Tuning a nanobody against a peptidase inhibitor from Streptomyces

The target is a Streptomyces protein of the peptidase inhibitor family I36, and the sequence used here may be one domain of it. The binder is a nanobody of 115 residues. Structures and binding effects in this account are all computed predictions; none has been measured in the laboratory. Residues are numbered sequentially along each chain as shown, not by an antibody scheme.

Target sequence: MRKSLFATAVAAAATAAVLLPTGPAASSPARPSATCAIDHFCLYENANGTGRRGSYMKGTDDVKRQGLRAARSAWNRTNQYWCVWSQDEYRGTKVIVQPNEGLKNLGGAYRSALPASSIRC

Starting nanobody: EVQLVESGGGLVQTGDSLRLSCAASGSITNIYLMAWFRQAPGKQRELVARVSDDGSTYYADFAKVRFTISRDTAKQTVYLQMSSLRPEDTAVYYCAVIWDAQRYWGQGTQVTVSS

This is the structural model for those sequences.
């Protein structure tokens, strides 16, 4: 009646290895469709509403805060004009985006933006 | 429409303090940003500090320790408290505001720091 309890129950350590958490996903492929929420002004790193997007209600002193190196297209879903400057801090050359203007290429690289009540910037 | 009046400049000695003031006049509200710039002889105009309508601030590296920007929204006035002044702080100091996506400048006030 001397039954050895085979202490081979160390198999629990091996099962933890099969549940290795997957690392964070590296990067996803770029997506083709532009998006912009109603009442937002959106800036896109690339032309035609592609690349990384910044979305704004009050503007930005630098698109780099949202990870854009620069903005090259815009979608104004607000009832205001928007002024967009080629440099941070509302400096350099500027372009004006009309209220509710559909997706628009800016014709260059832009860094900052503010809403305006008129075409004056 | 927006008029800016700077005051508080003058001649002081190294180590002194000065407080600059700039009042925005007119029937305006919702000034987005108020700022101080400076221009030394032979140099480009440079940002010193700014304060936004939400109270957030930014300082140039040379100003971070010695200068403090503040605003009084009721008076539409911006202040620059300058401490431990040095000869290299000698410049014309300009007030600037952004209102309705337009930038407005004051006439400037001279600050001179002697050795």
């Amino acid at each position: 009646m001397r039954k050895s309890l085979f202490a081979t129950a160390v198999a629990a350590a091996a099962t933890a290895a099969v549940l290795l958490p997957t690392g964070p996903a590296a990067s996803s492929p770029a997506r083709p469709s532009a998006t912009c929420a109603i009442d937002h002004f959106c800036l896109y790193e690339n032309a035609n509403g592609t690349g990384r997007r910044g979305s704004y209600m009050k503007g930005t002193d630098d698109v780099k805060r949202q990870g854009l190196r620069a903005a090259r297209s815009a979608w104004n879903r607000t009832n205001q004009y928007w002024c967009v400057w080629s440099q941070d801090e509302y400096r350099g050359t500027k372009v004006i985006v009309q209220p509710n203007e559909g997706l628009k290429n800016l014709g260059g690289a832009y860094r900052s933006a503010l809403p305006a009540s008129s075409i004056r910037c | 429409e927006v008029q800016l009046v700077e005051s508080g400049g003058g001649l002081v000695q190294t180590g002194d303090s000065l407080r600059l003031s700039c009042a925005a006049s007119g029937s305006i509200t919702n000034i987005y940003l108020m700022a101080w710039f400076r221009q030394a002889p032979g140099k480009q105009r440079e940002l010193v500090a700014r304060v936004s309508d939400d109270g957030s601030t930014y300082y140039a590296d040379f100003a971070k320790v010695r200068f403090t920007i503040s605003r009084d929204t009721a008076k539409q006035t911006v202040y620059l408290q300058m401490s431990s002044l040095r000869p290299e702080d000698t410049a014309v100091y300009y007030c600037a505001v952004i209102w309705d996506a337009q930038r407005y400048w004051g006439q400037g006030t001279q600050v001179t720091v002697s050795s």

In the starting model, all three CDRs reach the target. From CDR1, Y32 hydrogen-bonds to target Y90 and packs against Y90 and L114. From CDR2, R50 forms salt bridges with target D61 and E89, though target R65, of like charge, lies close by. CDR3 supplies the rest: I98 rests on Y90, D100 hydrogen-bonds to both the side chain and the backbone of S117, A101 sits against C83 and A116, Q102 covers R120 and C121, and R103 hydrogen-bonds to the backbone of E89. The surface is therefore mixed, with a nonpolar patch around L114, P115 and A116 flanked by acidic and basic side chains. This design is the first reference.

Step 1. The mutation is A101V, in CDR3. In the reference, A101 is a small side chain tucked against target C83 and A116. Our model suggests that A101V strongly hinders recognition of the target, so the reference stays. V101 has no reliably predicted placement, which leaves no new contacts to read. A likely reason is size: valine is bulkier than alanine, and this spot may have little room to spare.

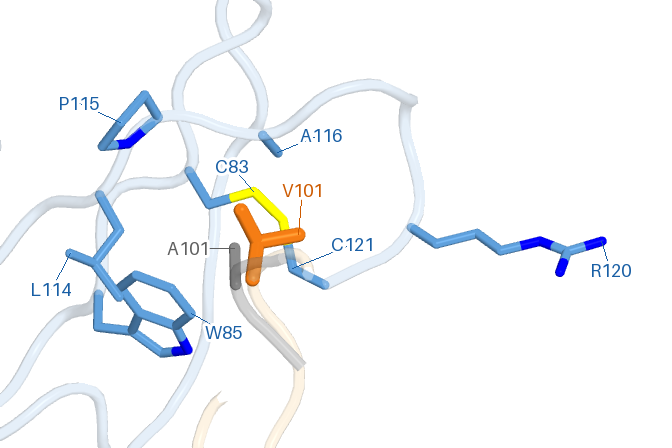
Close-up of A101V laid onto the earlier design's pose, with the old side chain in gray, the new one in orange, and target residues C83, W85, L114, P115, A116, R120 and C121 in blue. The close-ups each come from a single predicted structure, whose polar contacts are dashed; only those that persist from model to model count as bonds in the text.

Step 2. The mutation is I98P, also in CDR3, where I98 packs against the ring of target Y90. The variant's predicted verdict is heavily detrimental, and the reference is unchanged. The model does not settle on a trustworthy position for P98. Proline offers a smaller nonpolar surface than isoleucine, which may leave Y90 less well covered.

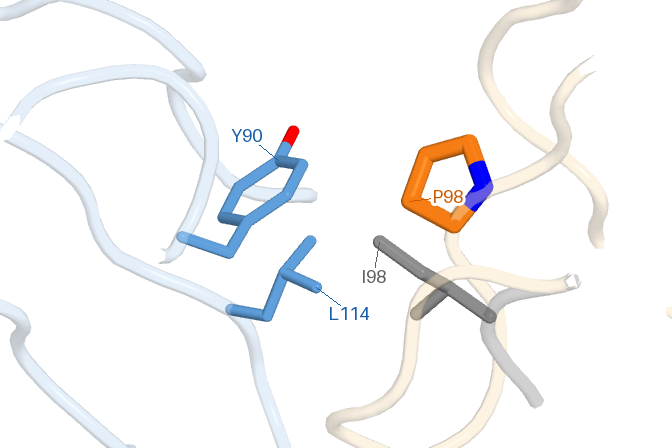
Close-up of I98P, with target residues Y90 and L114.

Step 3. The mutation is A101I, which returns to the alanine beside target C83 and A116 and puts a larger branched side chain there. The predicted verdict is strongly destabilizing for binding, and the reference is kept. Again the new side chain cannot be placed with confidence. Isoleucine is larger still than valine, so the same inference about limited space applies.

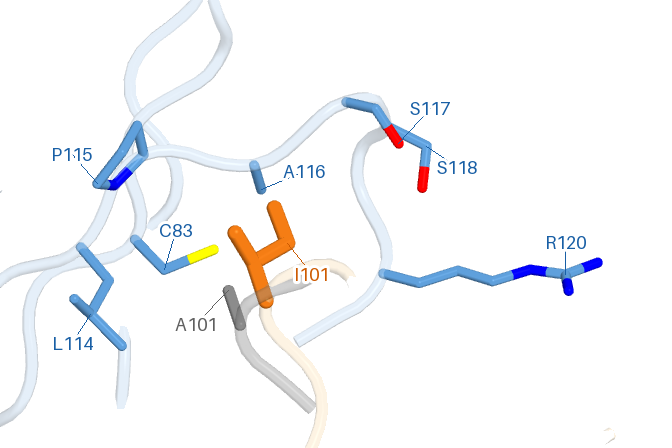
Close-up of A101I laid onto the earlier design's pose, with target residues C83, L114, P115, A116, S117, S118 and R120.

Step 4. The mutation is Y32A, in CDR1. It removes a large aromatic side chain that hydrogen-bonds to target Y90 and packs on Y90 and L114. Our model suggests that Y32A enhances recognition of the target, and the variant becomes the new reference. A32 still packs on Y90 and L114, but the hydrogen bond is gone. R50 no longer pairs with D61 or lies close to R65; it keeps its salt bridge with E89 and now has R91 as a like-charged neighbor. The contacts listed do not explain the gain; perhaps a smaller residue simply suits this nonpolar spot better.

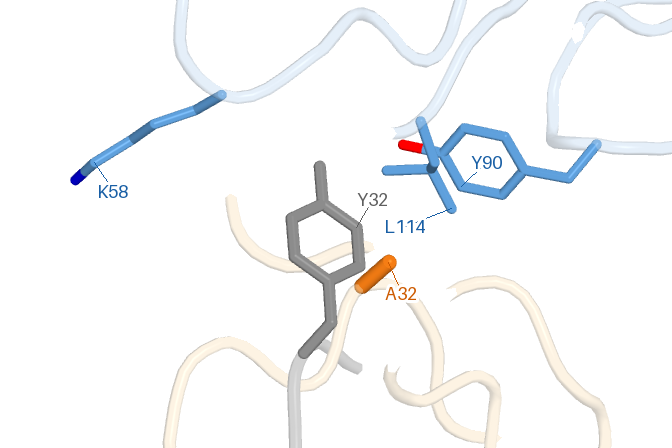
Close-up of Y32A, with target residues K58, Y90 and L114.

Step 5. The mutation is R50Y, in CDR2. R50 packs on target E89 and forms a salt bridge with it, with R91 nearby. The variant is predicted to be detrimental, and the reference stays. The nanobody also adopts a different pose, in which Y50 packs on L114 and hydrogen-bonds to the backbone of P115. Tyrosine has no positive charge to pair with E89, and the new contacts apparently do not make up for that.

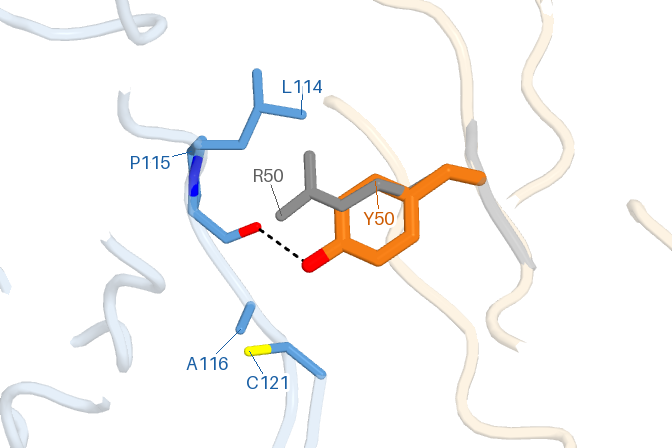
Close-up of R50Y, with the old binder laid onto the new pose and target residues L114, P115, A116 and C121.

Step 6. The mutation is Q102D, in CDR3, where Q102 packs on target R120 and C121. The predicted verdict is strongly destabilizing for binding, and the reference is retained. No dependable pose emerges for D102. The result is not obvious from charge, since an acidic residue near R120 might be expected to help; aspartate's shorter side chain is one possible cause.

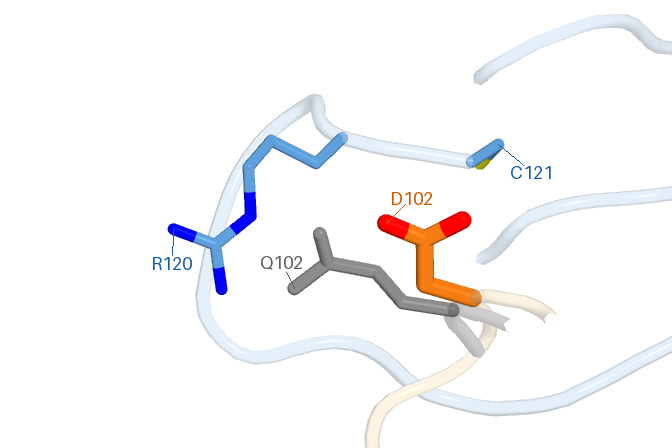
Close-up of Q102D, with target residues R120 and C121.

Step 7. The mutation is R50S, at the CDR2 arginine that bridges to target E89. Our model suggests that R50S severely hinders recognition of the target, and the reference does not change. S50 is not confidently positioned. Serine is short and uncharged, so it cannot replace the salt bridge to E89, which probably accounts for at least part of the loss.

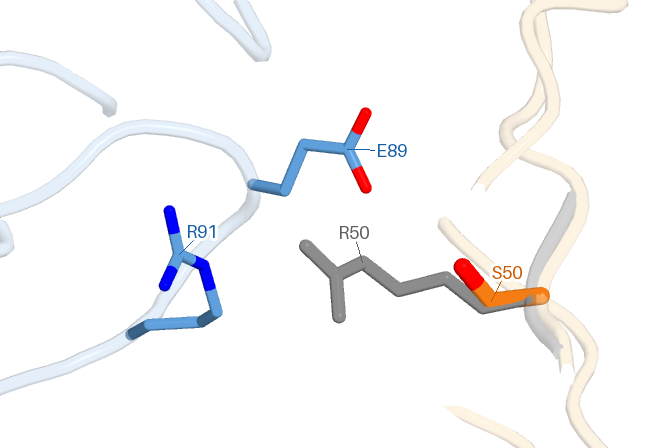
Close-up of R50S laid onto the earlier design's pose, with target residues E89 and R91.

Step 8. The mutation is D100N, in CDR3. D100 hydrogen-bonds to the side chain and the backbone of target S117. The variant is predicted to be markedly detrimental, and the reference stands. N100 has no confident placement. Asparagine is close to aspartate in size and is still polar, so the missing negative charge is the likeliest difference.

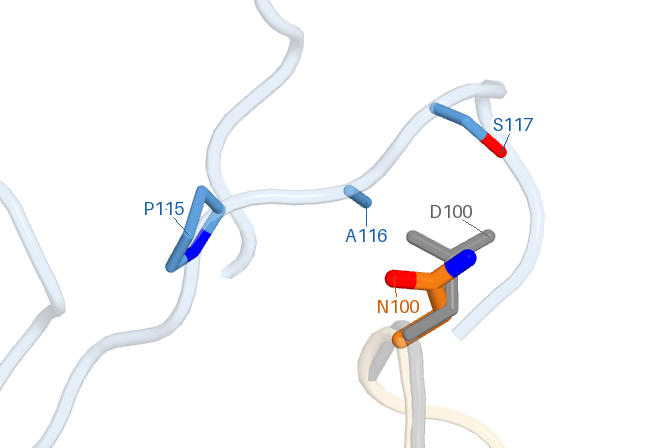
Close-up of D100N laid onto the earlier design's pose, with target residues P115, A116 and S117.

Step 9. The mutation is Y58K, in CDR2. In the reference, Y58 makes no steady contact with the target. The predicted verdict is strongly stabilizing for binding, and the variant becomes the new reference. K58 only grazes target D88 and E89, while R50 regains its salt bridge with D61. Placing a positive charge near two acidic residues is a plausible source of the gain, even without a close contact.

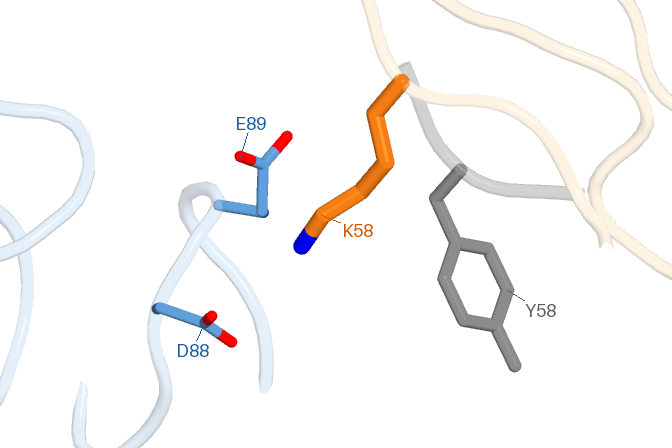
Close-up of Y58K, with target residues D88 and E89.

Step 10. The mutation is K58E, which reverses the charge at the CDR2 position lying near target D88 and E89. Our model suggests that K58E greatly hinders recognition of the target, so K58 remains in the reference. E58 sits close to E89, and two negative charges would be expected to repel each other.

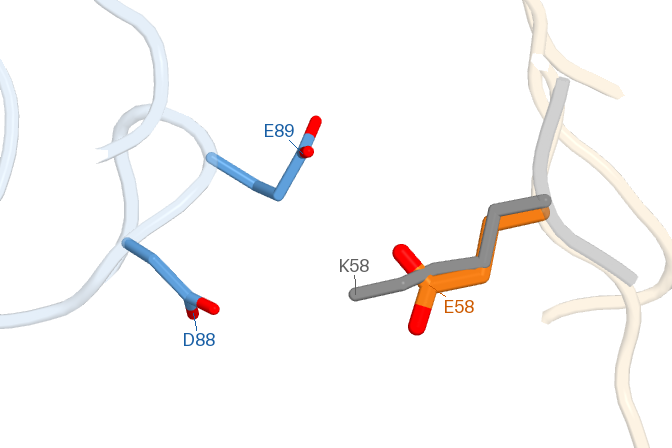
Close-up of K58E, with target residues D88 and E89.

Step 11. The mutation is S52L, in CDR2, where S52 has no steady contact with the target. The variant is predicted to be beneficial, and it becomes the new reference. L52 packs on target D61, while R50 loses its salt bridge with that same residue. The added side-chain contact may outweigh the lost bridge, though a nonpolar residue against an acidic one is not an obvious match.

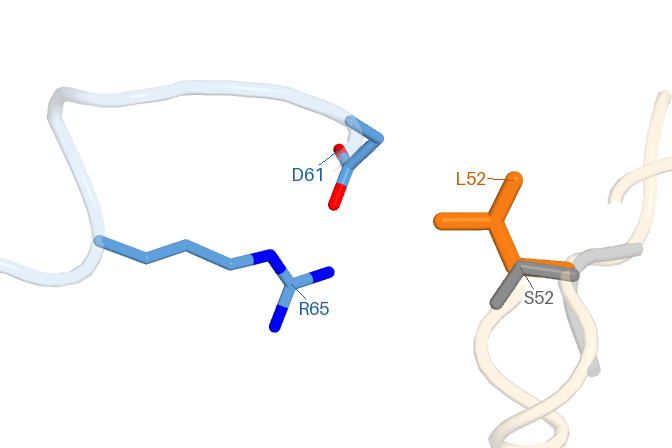
Close-up of S52L, with target residues D61 and R65.

Step 12. The mutation is D100M, at the CDR3 aspartate that hydrogen-bonds to target S117. The predicted verdict is strongly destabilizing for binding, and the reference is unchanged. M100 packs on A116 and S117, and A101 additionally reaches W85. Methionine has neither the charge nor the hydrogen-bonding ability of aspartate, and the extra packing does not appear to compensate.

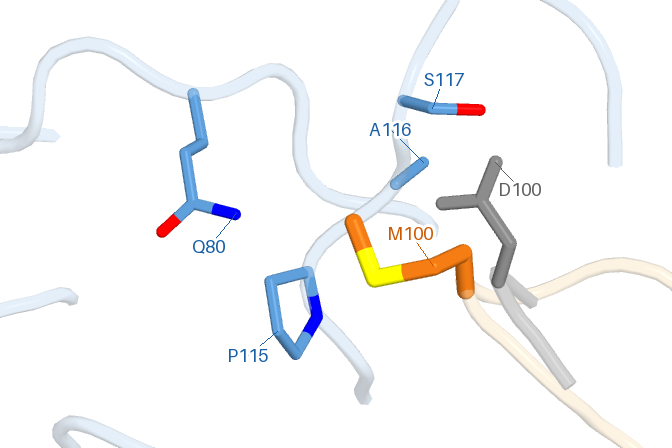
Close-up of D100M, with target residues Q80, P115, A116 and S117.

Step 13. The mutation is R50N, in CDR2, where R50 packs on target E89 and forms a salt bridge with it. Our model suggests that R50N hinders recognition of the target, and the reference is kept. N50 does hydrogen-bond to E89, but K58 now lies near the like-charged R91. A neutral side chain can keep a polar link to E89 but not the charge pairing, which probably matters here.

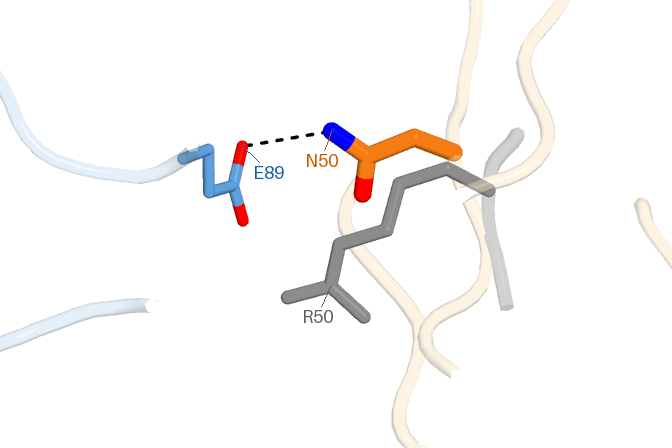
Close-up of R50N, with target residue E89.

Step 14. The mutation is I98F, in CDR3, where I98 packs on target Y90. The variant is predicted to be severely detrimental, and the reference stays. F98 touches more of the target than isoleucine does, packing on W85, Y90 and L114, so the contacts do not explain the loss. The larger aromatic ring may be too bulky for this position.

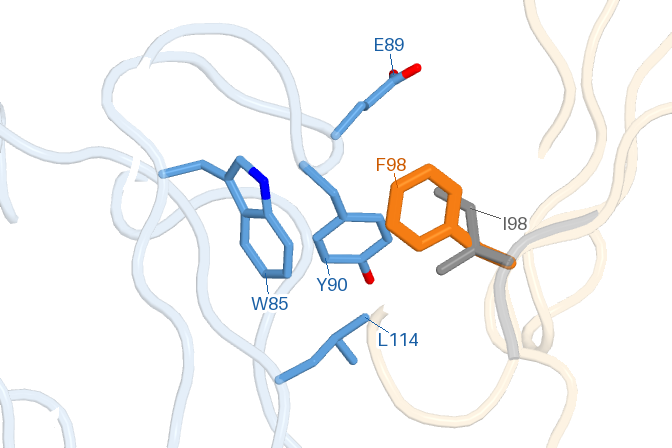
Close-up of I98F, with target residues W85, E89, Y90 and L114.

Step 15. The mutation is R50A, which trims the CDR2 arginine paired with target E89 to a small nonpolar residue. The predicted verdict is strongly destabilizing for binding, and the reference holds. A50 has no steady contact with the target. K58 now packs on E89 and R103 hydrogen-bonds to the backbone of Y90, but these gains evidently do not replace the charged arginine.

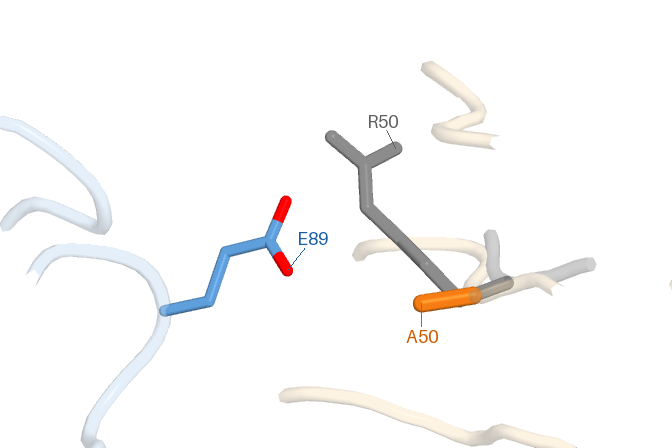
Close-up of R50A, with target residue E89.

Step 16. The mutation is L52F, in CDR2, where L52 packs on target D61. Our model suggests that L52F hinders recognition of the target, and the reference keeps its leucine. F52 packs on both D61 and E89, and S56 gains a hydrogen bond to R65. The contact list alone would suggest an improvement, so the cause is unclear; the bulk of the aromatic ring is one possibility.

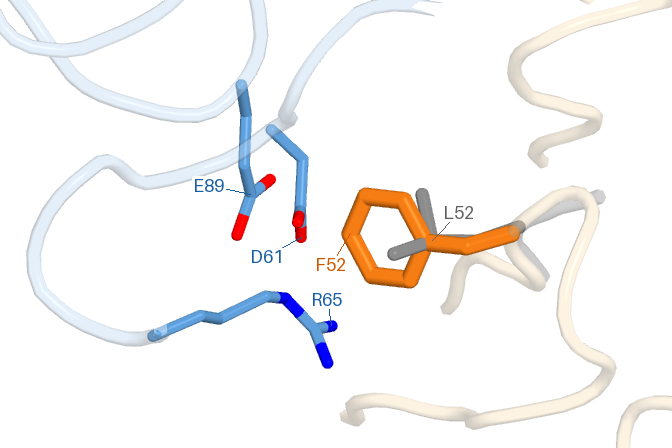
Close-up of L52F, with target residues D61, R65 and E89.

The best design overall is the one reached at step 11, which carries Y32A, Y58K and S52L. It is predicted to bind far better than the starting nanobody, and its interface is modelled with confidence. K58 now forms a salt bridge with target E89 alongside R50, E1 pairs with R120, and D54 pairs with R65.

Final nanobody: EVQLVESGGGLVQTGDSLRLSCAASGSITNIALMAWFRQAPGKQRELVARVLDDGSTKYADFAKVRFTISRDTAKQTVYLQMSSLRPEDTAVYYCAVIWDAQRYWGQGTQVTVSS

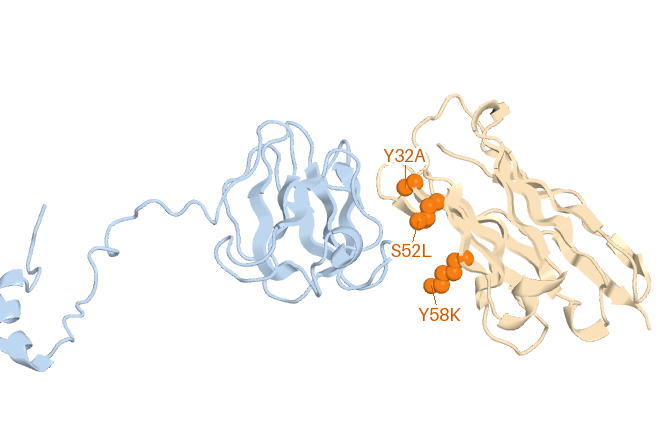
The whole final complex, with the target in pale blue, the binder in pale orange, and the side chains that differ from the start as orange spheres.

What this target wants from a binder, as far as the predictions show, is positive charge facing its acidic edge and closely fitted side chains elsewhere. At position 50 they favor arginine, whose charge pairs with target E89; tyrosine, serine, asparagine and alanine all fare worse, even when new contacts form. At position 58 they favor lysine over tyrosine, and glutamate is to be avoided beside D88 and E89. At position 100, aspartate holds S117, and neither its neutral look-alike asparagine nor the nonpolar methionine is a substitute.

For the nonpolar contacts, size seems to matter more than the number of residues touched. Position 101 favors alanine against C83 and A116, with valine and isoleucine both predicted to be costly. Position 98 favors isoleucine on Y90, over both proline and phenylalanine. Position 52 favors leucine near D61, over serine and phenylalanine, and position 32 favors alanine over tyrosine near L114, though the contacts leave the reasons for both uncertain. At position 102, glutamine is preferred to aspartate over R120 and C121, on the evidence of a single substitution. The general caution is that extra contacts are a poor guide by themselves: several variants gain them and are still predicted to bind less well.